The target is glutaredoxin from Desulfovibrionaceae.

Target sequence: MRKHIDIVIWDSEADRLHAIERNLRVAMRNLGLFGGISCQSEPPLLGRMGLTGRVPVLEIDGLYWSRGHGRVFSPHECEELLARIMREDIPSPDQL

Starting minibinder: MAFEVYDSIDLDFDDWVMERQSPDGTIVLFQLNGRSFYYTYEEDNNLYNLYEVTFDENGKILEIEKLVDEPVSLEELKRLLRELKEEQ

Folding the sequences together gives this model.
Amino acid sequence: MRKHIDIVIWDSEADRLHAIERNLRVAMRNLGLFGGISCQSEPPLLGRMGLTGRVPVLEIDGLYWSRGHGRVFSPHECEELLARIMREDIPSPDQL
Amino acid sequence: MAFEVYDSIDLDFDDWVMERQSPDGTIVLFQLNGRSFYYTYEEDNNLYNLYEVTFDENGKILEIEKLVDEPVSLEELKRLLRELKEEQ
């Protein structure tokens, strides 16, 4: 069972970033996960990554996860994603 | 051939979509039912092309298949993606 996960939140809007971070922490607590959450919000970097207008996006293990644009991921939605990743059913970039 | 991926499509799926990017960050891929796709945006006409990408056992791109004969509207793109998600 995976116990550690590091997440990057890609988003340009501060209130949404904070809400998603809180919801991720709730999800991590419910699943018994530890790890860091960091944020990337600078417009030139979002543009270079092809993410402008496509935020929020979660980066986990070199993969990028979205569920709609311009909205806060709920705690349940975050928990669903993290549980899916914990099962190790999704190939990492190192397997490509 | 370089594919341009624009960032202004709203994929209203009731599920998480996973994307990969090339090392240079110029191609954005997403997956539905284990199949990898990307779309390109024709800004002048506000239309989209949809592509499927397959990979070999080493994770290198094996094939890119264009799934539409002509560029399509955002509504049609969403419909096609929903159908692809519901296959199986």
């Amino acid at each position: 069972m995976r116990k550690h996960i590091d997440i990057v939140i890609w988003d340009s809007e501060a209130d949404r970033l904070h809400a998603i971070e809180r919801n991720l922490r709730v999800a991590m607590r419910n699943l018994g996960l530890f790890g860091g959450i960091s944020c990337q919000s600078e417009p030139p970097l979002l543009g270079r990554m092809g993410l402008t207008g496509r935020v929020p996006v979660l980066e986990i293990d070199g993969l990028y996860w979205s569920r709609g644009h311009g909205r806060v991921f709920s705690p349940h939605e975050c928990e669903e994603l993290l549980a899916r990743i914990m099962r190790e059913d999704i190939p990492s970039p190192d397997q490509l | 051939m370089a594919f341009e991926v624009y960032d202004s499509i709203d994929l209203d799926f009731d599920d998480w979509v996973m994307e990969r990017q090339s090392p240079d960050g110029t191609i954005v891929l997403f997956q539905l039912n284990g199949r990898s796709f990307y779309y390109t945006y024709e800004e002048d006409n506000n239309l989209y092309n949809l592509y499927e990408v397959t990979f070999d056992e080493n994770g290198k791109i094996l094939e890119i298949e264009k799934l539409v004969d002509e560029p399509v509207s955002l509504e049609e793109l969403k419909r096609l993606l929903r159908e692809l998600k519901e296959e199986q």

All structures and effects on binding described here are computed estimates, untested by experiment.

## Mutant 1: Asp14→Glu

The binder's Asp14→Glu substitution greatly enhanced predicted affinity. The starting design could not be placed reliably on the target, whereas the mutant docked with the backbone of loop residue Glu14 hydrogen-bonded to target Arg67. Glutamate keeps the charge and adds a methylene, but a backbone contact hardly explains why that helped. This became the working design.

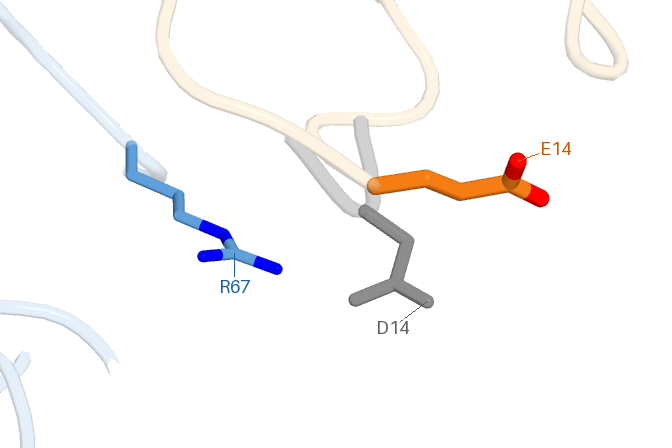
Asp14→Glu beside target Arg67, with the old side chain gray, the new one orange and the target blue. Only one of the repeated predictions is pictured each time, with dashes for its possible hydrogen bonds; the text goes by what most predictions agree on, which may be fewer bonds.

## Mutant 2: Asp15→Gly

With Asp15→Gly, modeled engagement with the target intensified, and the mutation was kept. The binder's loop gave up a salt bridge to target Arg84, leaving glycine just grazing target Ser66 and Arg67. Glycine's small size or backbone freedom may have been worth more than the charge pair.

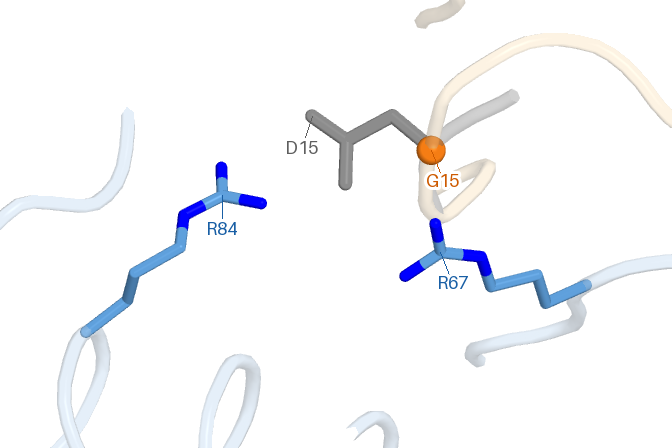
Asp15→Gly with target Arg67 and Arg84.

## Mutant 3: Ala2→Leu + Trp16→Glu

In the Ala2→Leu + Trp16→Glu mutant, the binder's predicted hold was far weaker, with no reliable docking. Ala2, in the first helix, had made no lasting contact. Loop residue Trp16 had nestled against target Leu58, Trp65, Ser66, Arg67, Phe73, Glu77 and Leu81, hydrogen-bonding to the Glu77 backbone. Putting a charge into this largely hydrophobic pocket was the likelier cause, though neither mutation was tested alone.

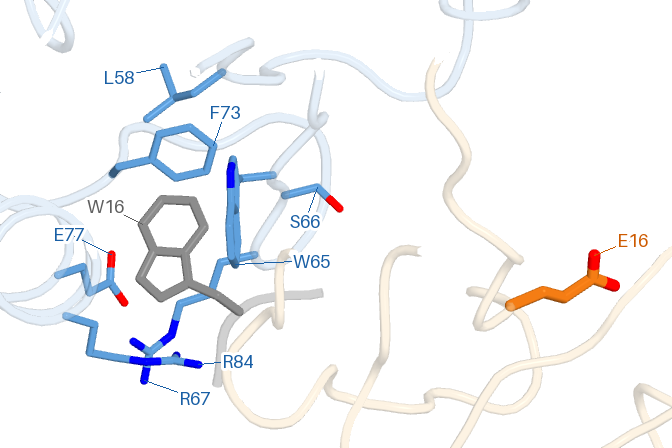
Trp16→Glu overlaid on the earlier pose, with target residues including Leu58, Trp65 and Phe73.

## Mutant 4: Asp12→Glu + Trp16→Phe

Relative to the working design, Asp12→Glu + Trp16→Phe sharply weakened the computed association. Binder loop position 12 lacked a stable contact either way. Phe16 stayed in the pocket but lost target Leu58, Ser66 and the hydrogen bond to Glu77. A smaller ring with no donor plausibly accounts for the drop, although the paired mutation may have contributed.

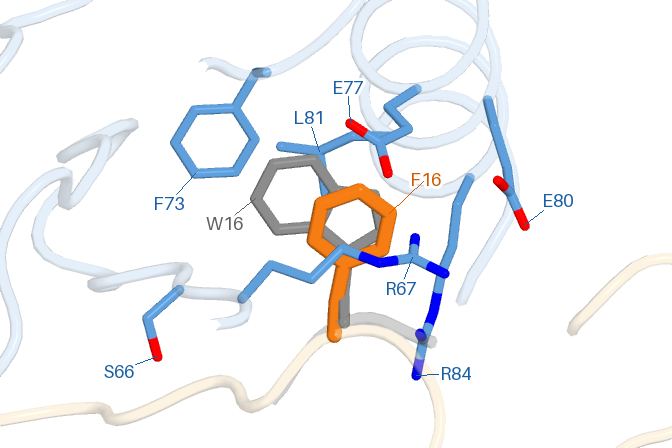
Trp16→Phe with target residues including Phe73, Glu77 and Leu81.

## Mutant 5: Glu19→Val

For Glu19→Val, the predicted strength of binding shrank. This position in the binder's first strand kept its backbone pairing with target Tyr64, but valine could not maintain the salt bridge to target Arg54. New contacts from binder Phe3 to Tyr64 and binder Asp7 to Arg54 apparently fell short of compensating.

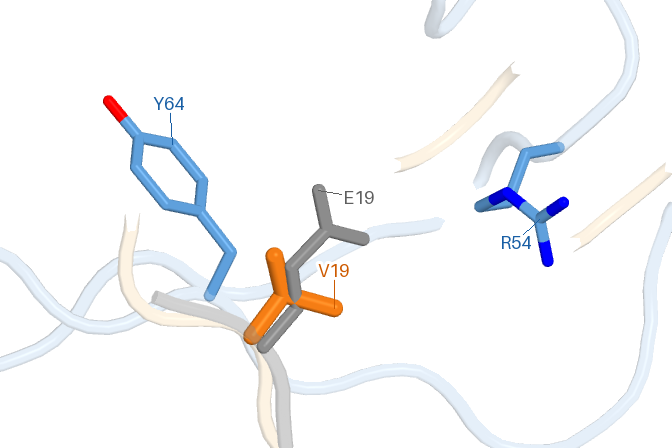
Glu19→Val with target Arg54 and Tyr64.

## Mutant 6: Trp16→Tyr

Trp16→Tyr was expected to weaken binding severely. Tyrosine preserved the hydrogen bond to target Glu77 but no longer reached Leu58, Trp65 or Ser66. Elsewhere, binder Met18 gained target Ile90, while binder Arg20 and Ile27 lost target Asp94 and Leu96, respectively. This single mutation suggests that the pocket needs tryptophan's broad double ring, even when the hydrogen bond survives.

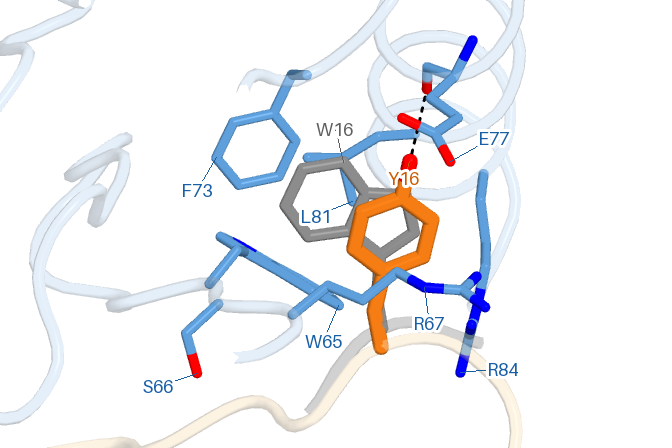
Trp16→Tyr with target residues including Trp65, Phe73 and Glu77.

## Mutant 7: Tyr6→Leu

The Tyr6→Leu substitution was roughly neutral for predicted affinity and was not kept. In the binder's first helix, Tyr6 had only brushed target Ser66, and leucine made no persistent contact. Nearby, binder Phe3 traded target Leu51 for Tyr64. The ring at position 6 seemed dispensable.

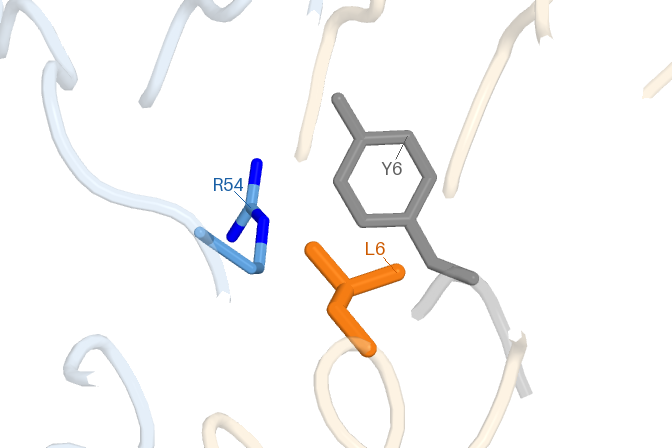
Tyr6→Leu near target Arg54, with the old binder overlaid on the new pose.

## Mutant 8: Phe3→Leu + Trp16→Ser

With Phe3→Leu + Trp16→Ser, modeled engagement faded drastically, and no convincing complex emerged. Binder Phe3 had rested against target Leu51 and Arg54, so both mutations removed aromatic contacts. Their effects cannot be separated, but small, polar serine probably could not fill the tryptophan's pocket.

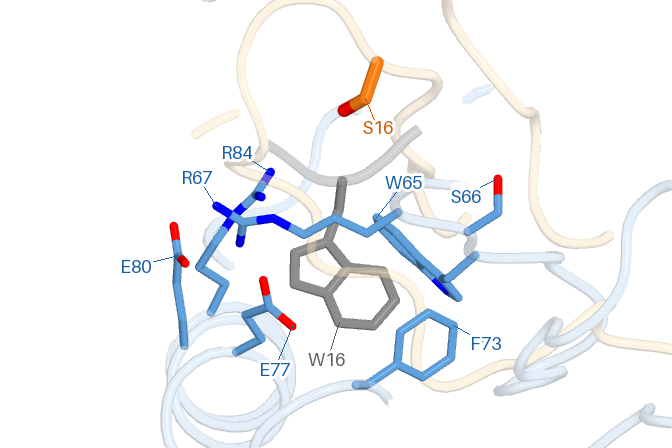
Trp16→Ser overlaid on the earlier pose, with target residues including Trp65, Phe73 and Glu77.

## Mutant 9: Tyr6→Asn

In the Tyr6→Asn mutant, the binder's predicted hold was weaker. Asparagine skimmed target Ser66 just as tyrosine had, so the contacts offer no explanation. Its poor helix-forming tendency is one possibility.

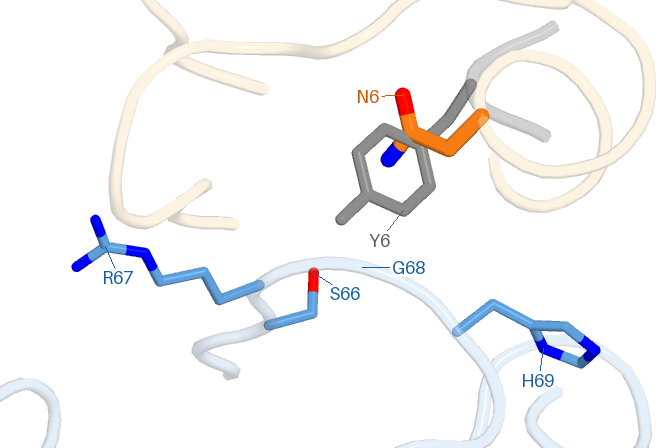
Tyr6→Asn with target Ser66, Arg67, Gly68 and His69.

## Mutant 10: Ile64→Gln

Relative to the working design, Ile64→Gln left the computed association essentially unaltered. Packing between the binder's fifth strand and target Leu96 loosened, perhaps offset by a new hydrogen bond from the backbone of binder Ile61 to target Gln95. The working design retained isoleucine.

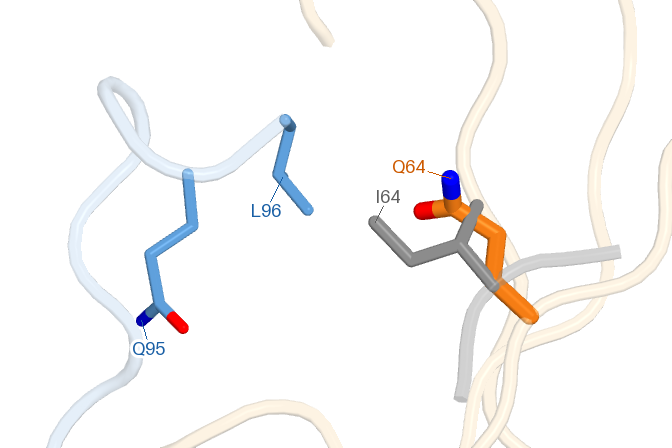
Ile64→Gln with target Gln95 and Leu96.

## Mutant 11: Tyr6→Glu

For Tyr6→Glu, predicted binding strength fell. The faint contact with target Ser66 disappeared, but leucine had lost it too without penalty. Taken together, the substitutions hint that this helix position prefers a hydrophobic side chain, for reasons the contacts do not reveal.

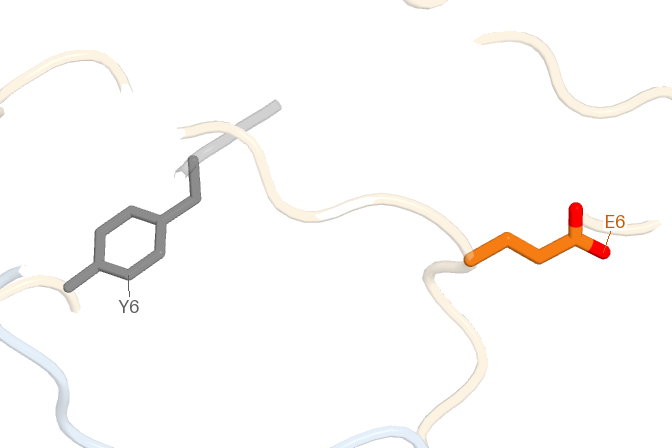
Tyr6→Glu with the old binder overlaid on the new pose and no target residue near enough to draw.

## Mutant 12: Met18→Leu + Glu19→Ile

Met18→Leu + Glu19→Ile was expected to weaken binding greatly, and the binder's placement became uncertain. In its first strand, Met18 had lain against target Leu63, Trp65 and Pro93, while Glu19 paired with target Arg54 and Tyr64. Branched leucine may fit less well than flexible methionine, and isoleucine cannot form a salt bridge. Either or both could have mattered.

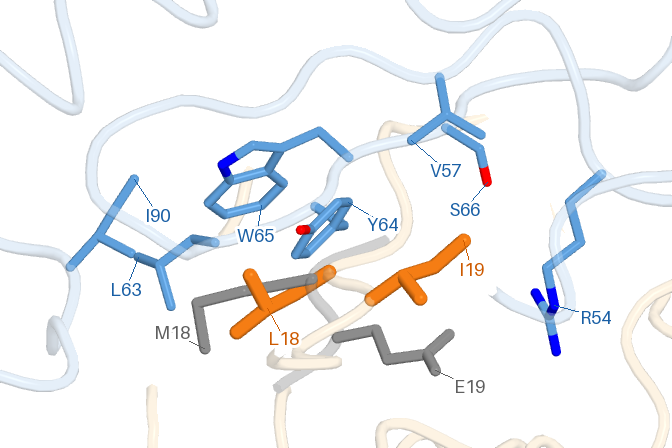
Met18→Leu + Glu19→Ile with target residues including Arg54, Leu63, Tyr64 and Trp65.

## Mutant 13: Gly15→Tyr

The Gly15→Tyr substitution steeply reduced predicted affinity. Glycine had sat lightly against target Ser66 and Arg67, and with tyrosine there was no dependable binding mode. Since glycine also beat aspartate, the binder's loop may have little room here or need a bend that glycine makes easily.

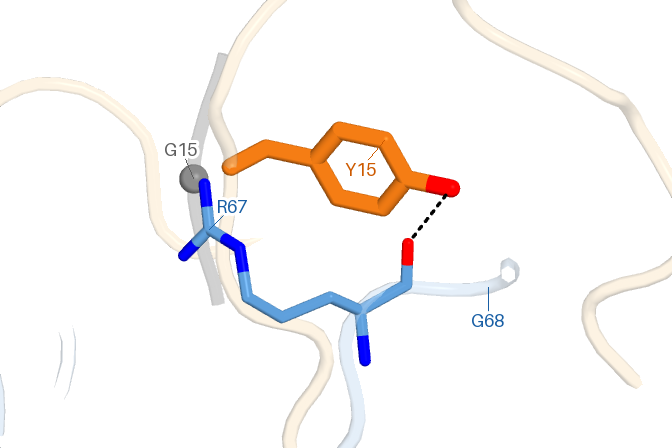
Gly15→Tyr with target Arg67 and Gly68.

## Mutant 14: Tyr38→Ala

With Tyr38→Ala, modeled engagement remained about steady, and the mutation was not adopted. This site in the binder's third strand lost its packing against target Leu96, while other contacts rearranged, possibly in compensation. For example, binder Arg20 exchanged target Pro93 and Asp94 for a hydrogen bond to the Pro91 backbone, and binder Ile27 picked up Pro93.

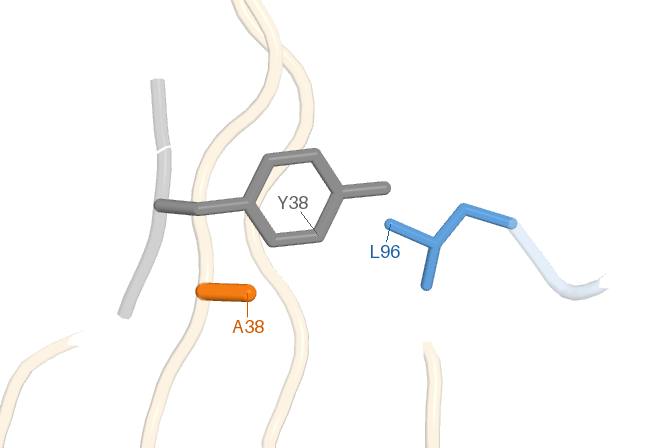
Tyr38→Ala with target Leu96.

## Mutant 15: Tyr6→Asn + Ile27→Asp

In the Tyr6→Asn + Ile27→Asp mutant, the binder's predicted hold was stronger, and both mutations entered the working design. The binder shifted: position 27, in its second strand, moved from target Leu96 to Pro93, and Asn6 grazed target Arg54. Binder Phe3 gained target Tyr64, binder Asp7 formed a salt bridge with Arg54, and binder Arg20 hydrogen-bonded to the target's Pro91 backbone. In return, Arg20 released target Pro93 and Asp94, and binder Phe55 left Pro91.

Because Tyr6→Asn alone had been unfavorable, Ile27→Asp probably drove the gain, perhaps by encouraging the new pose. Whether it would help without Asn6 was not tested.

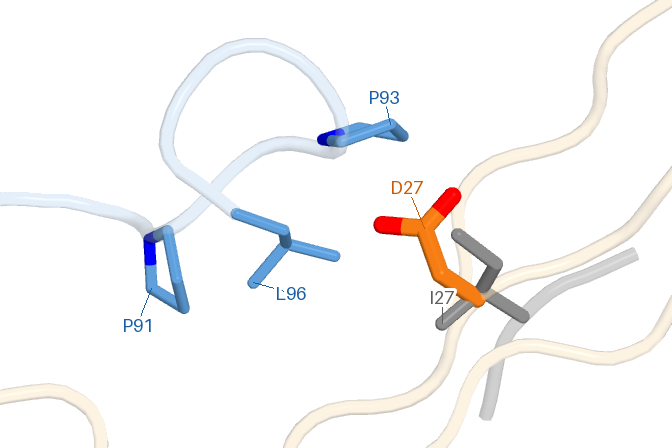
Ile27→Asp with target Pro91, Pro93 and Leu96.

## Mutant 16: Trp16→Glu + Glu19→Val

Relative to the new working design, Trp16→Glu + Glu19→Val greatly weakened the computed association and left no credible docking. The pair removed both the ring filling the pocket around target Trp65 and a salt bridge to target Arg54. Single mutations at each position had already proved costly, so both probably contributed.

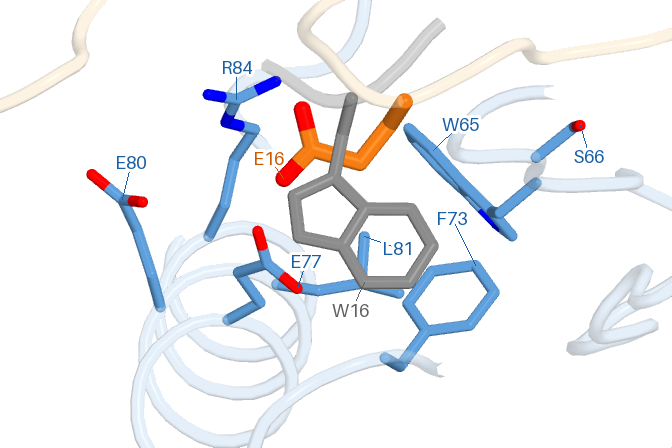
Trp16→Glu with target residues including Trp65, Phe73 and Leu81.

## Mutant 17: Leu29→Ala + Tyr38→Leu

For Leu29→Ala + Tyr38→Leu, predicted binding strength declined. Leu29, in the binder's second strand, had pressed against target Pro91, and binder Tyr38 had covered target Pro91, Ser92 and Leu96. Both smaller replacements only glanced off Pro91. New packing of binder Val53 on Pro91 and binder Ile64 on target Gln95 seemingly did not make up the difference. Losing Tyr38 had been tolerated before the pose shifted, but that does not clear it here.

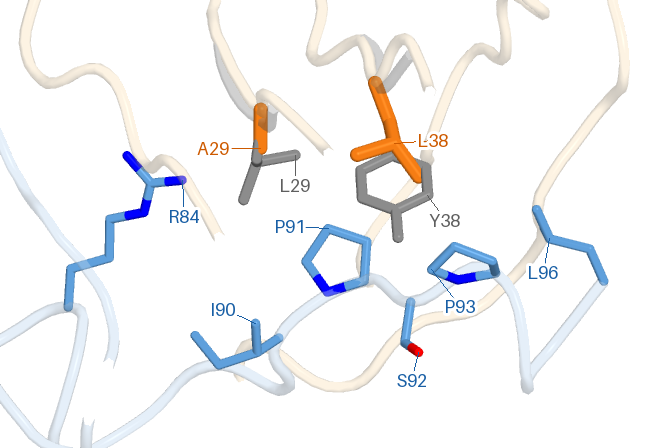
Leu29→Ala + Tyr38→Leu with target residues including Pro91, Ser92 and Leu96.

## What this target wants

The best design was mutant 15, carrying Tyr6→Asn + Asp14→Glu + Asp15→Gly + Ile27→Asp. It had a confidently modeled interface and far better predicted binding than the start.

Final sequence: MAFEVNDSIDLDFEGWVMERQSPDGTDVLFQLNGRSFYYTYEEDNNLYNLYEVTFDENGKILEIEKLVDEPVSLEELKRLLRELKEEQ

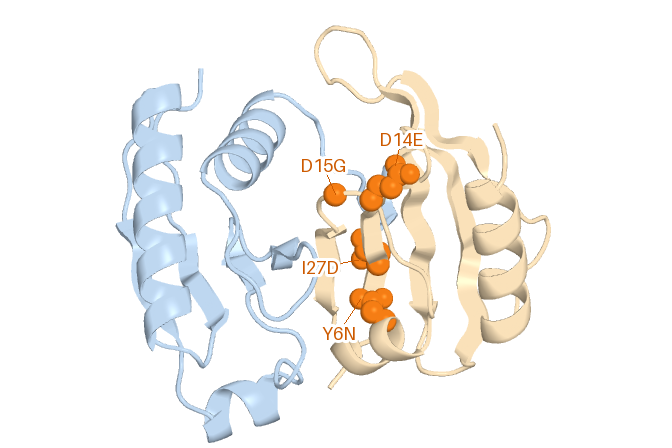
The final complex, with the target pale blue, the binder pale orange and side chains that differ from the start as orange spheres.

Above all, the predictions favor tryptophan at binder position 16, filling the pocket lined by target Leu58, Trp65, Phe73 and Leu81. Every mutant that replaced it fared much worse, even with another aromatic ring. The loop leading into it did best with glutamate at 14 and glycine at 15, where bulk is best avoided.

Next comes a strand whose backbone pairs with the target, binder Val17 with Ser66 and binder Glu19 with Tyr64. The models favor keeping position 19 acidic to meet target Arg54, which binder Asp7 also reaches. Binder Phe3 and Met18 add hydrophobic packing, though neither was mutated alone.

Along the target's tail, the predictions favor keeping substantial side chains against Pro91, as binder Leu29 and Tyr38 provide, and avoiding shrinking both together. Aspartate suited binder position 27, at least alongside Asn6, although asparagine or glutamate at 6 was unfavorable on its own. The binder's loop from Glu57 to Ile61 adds polar contacts to target Arg87 and Asp89, whose importance remains untested.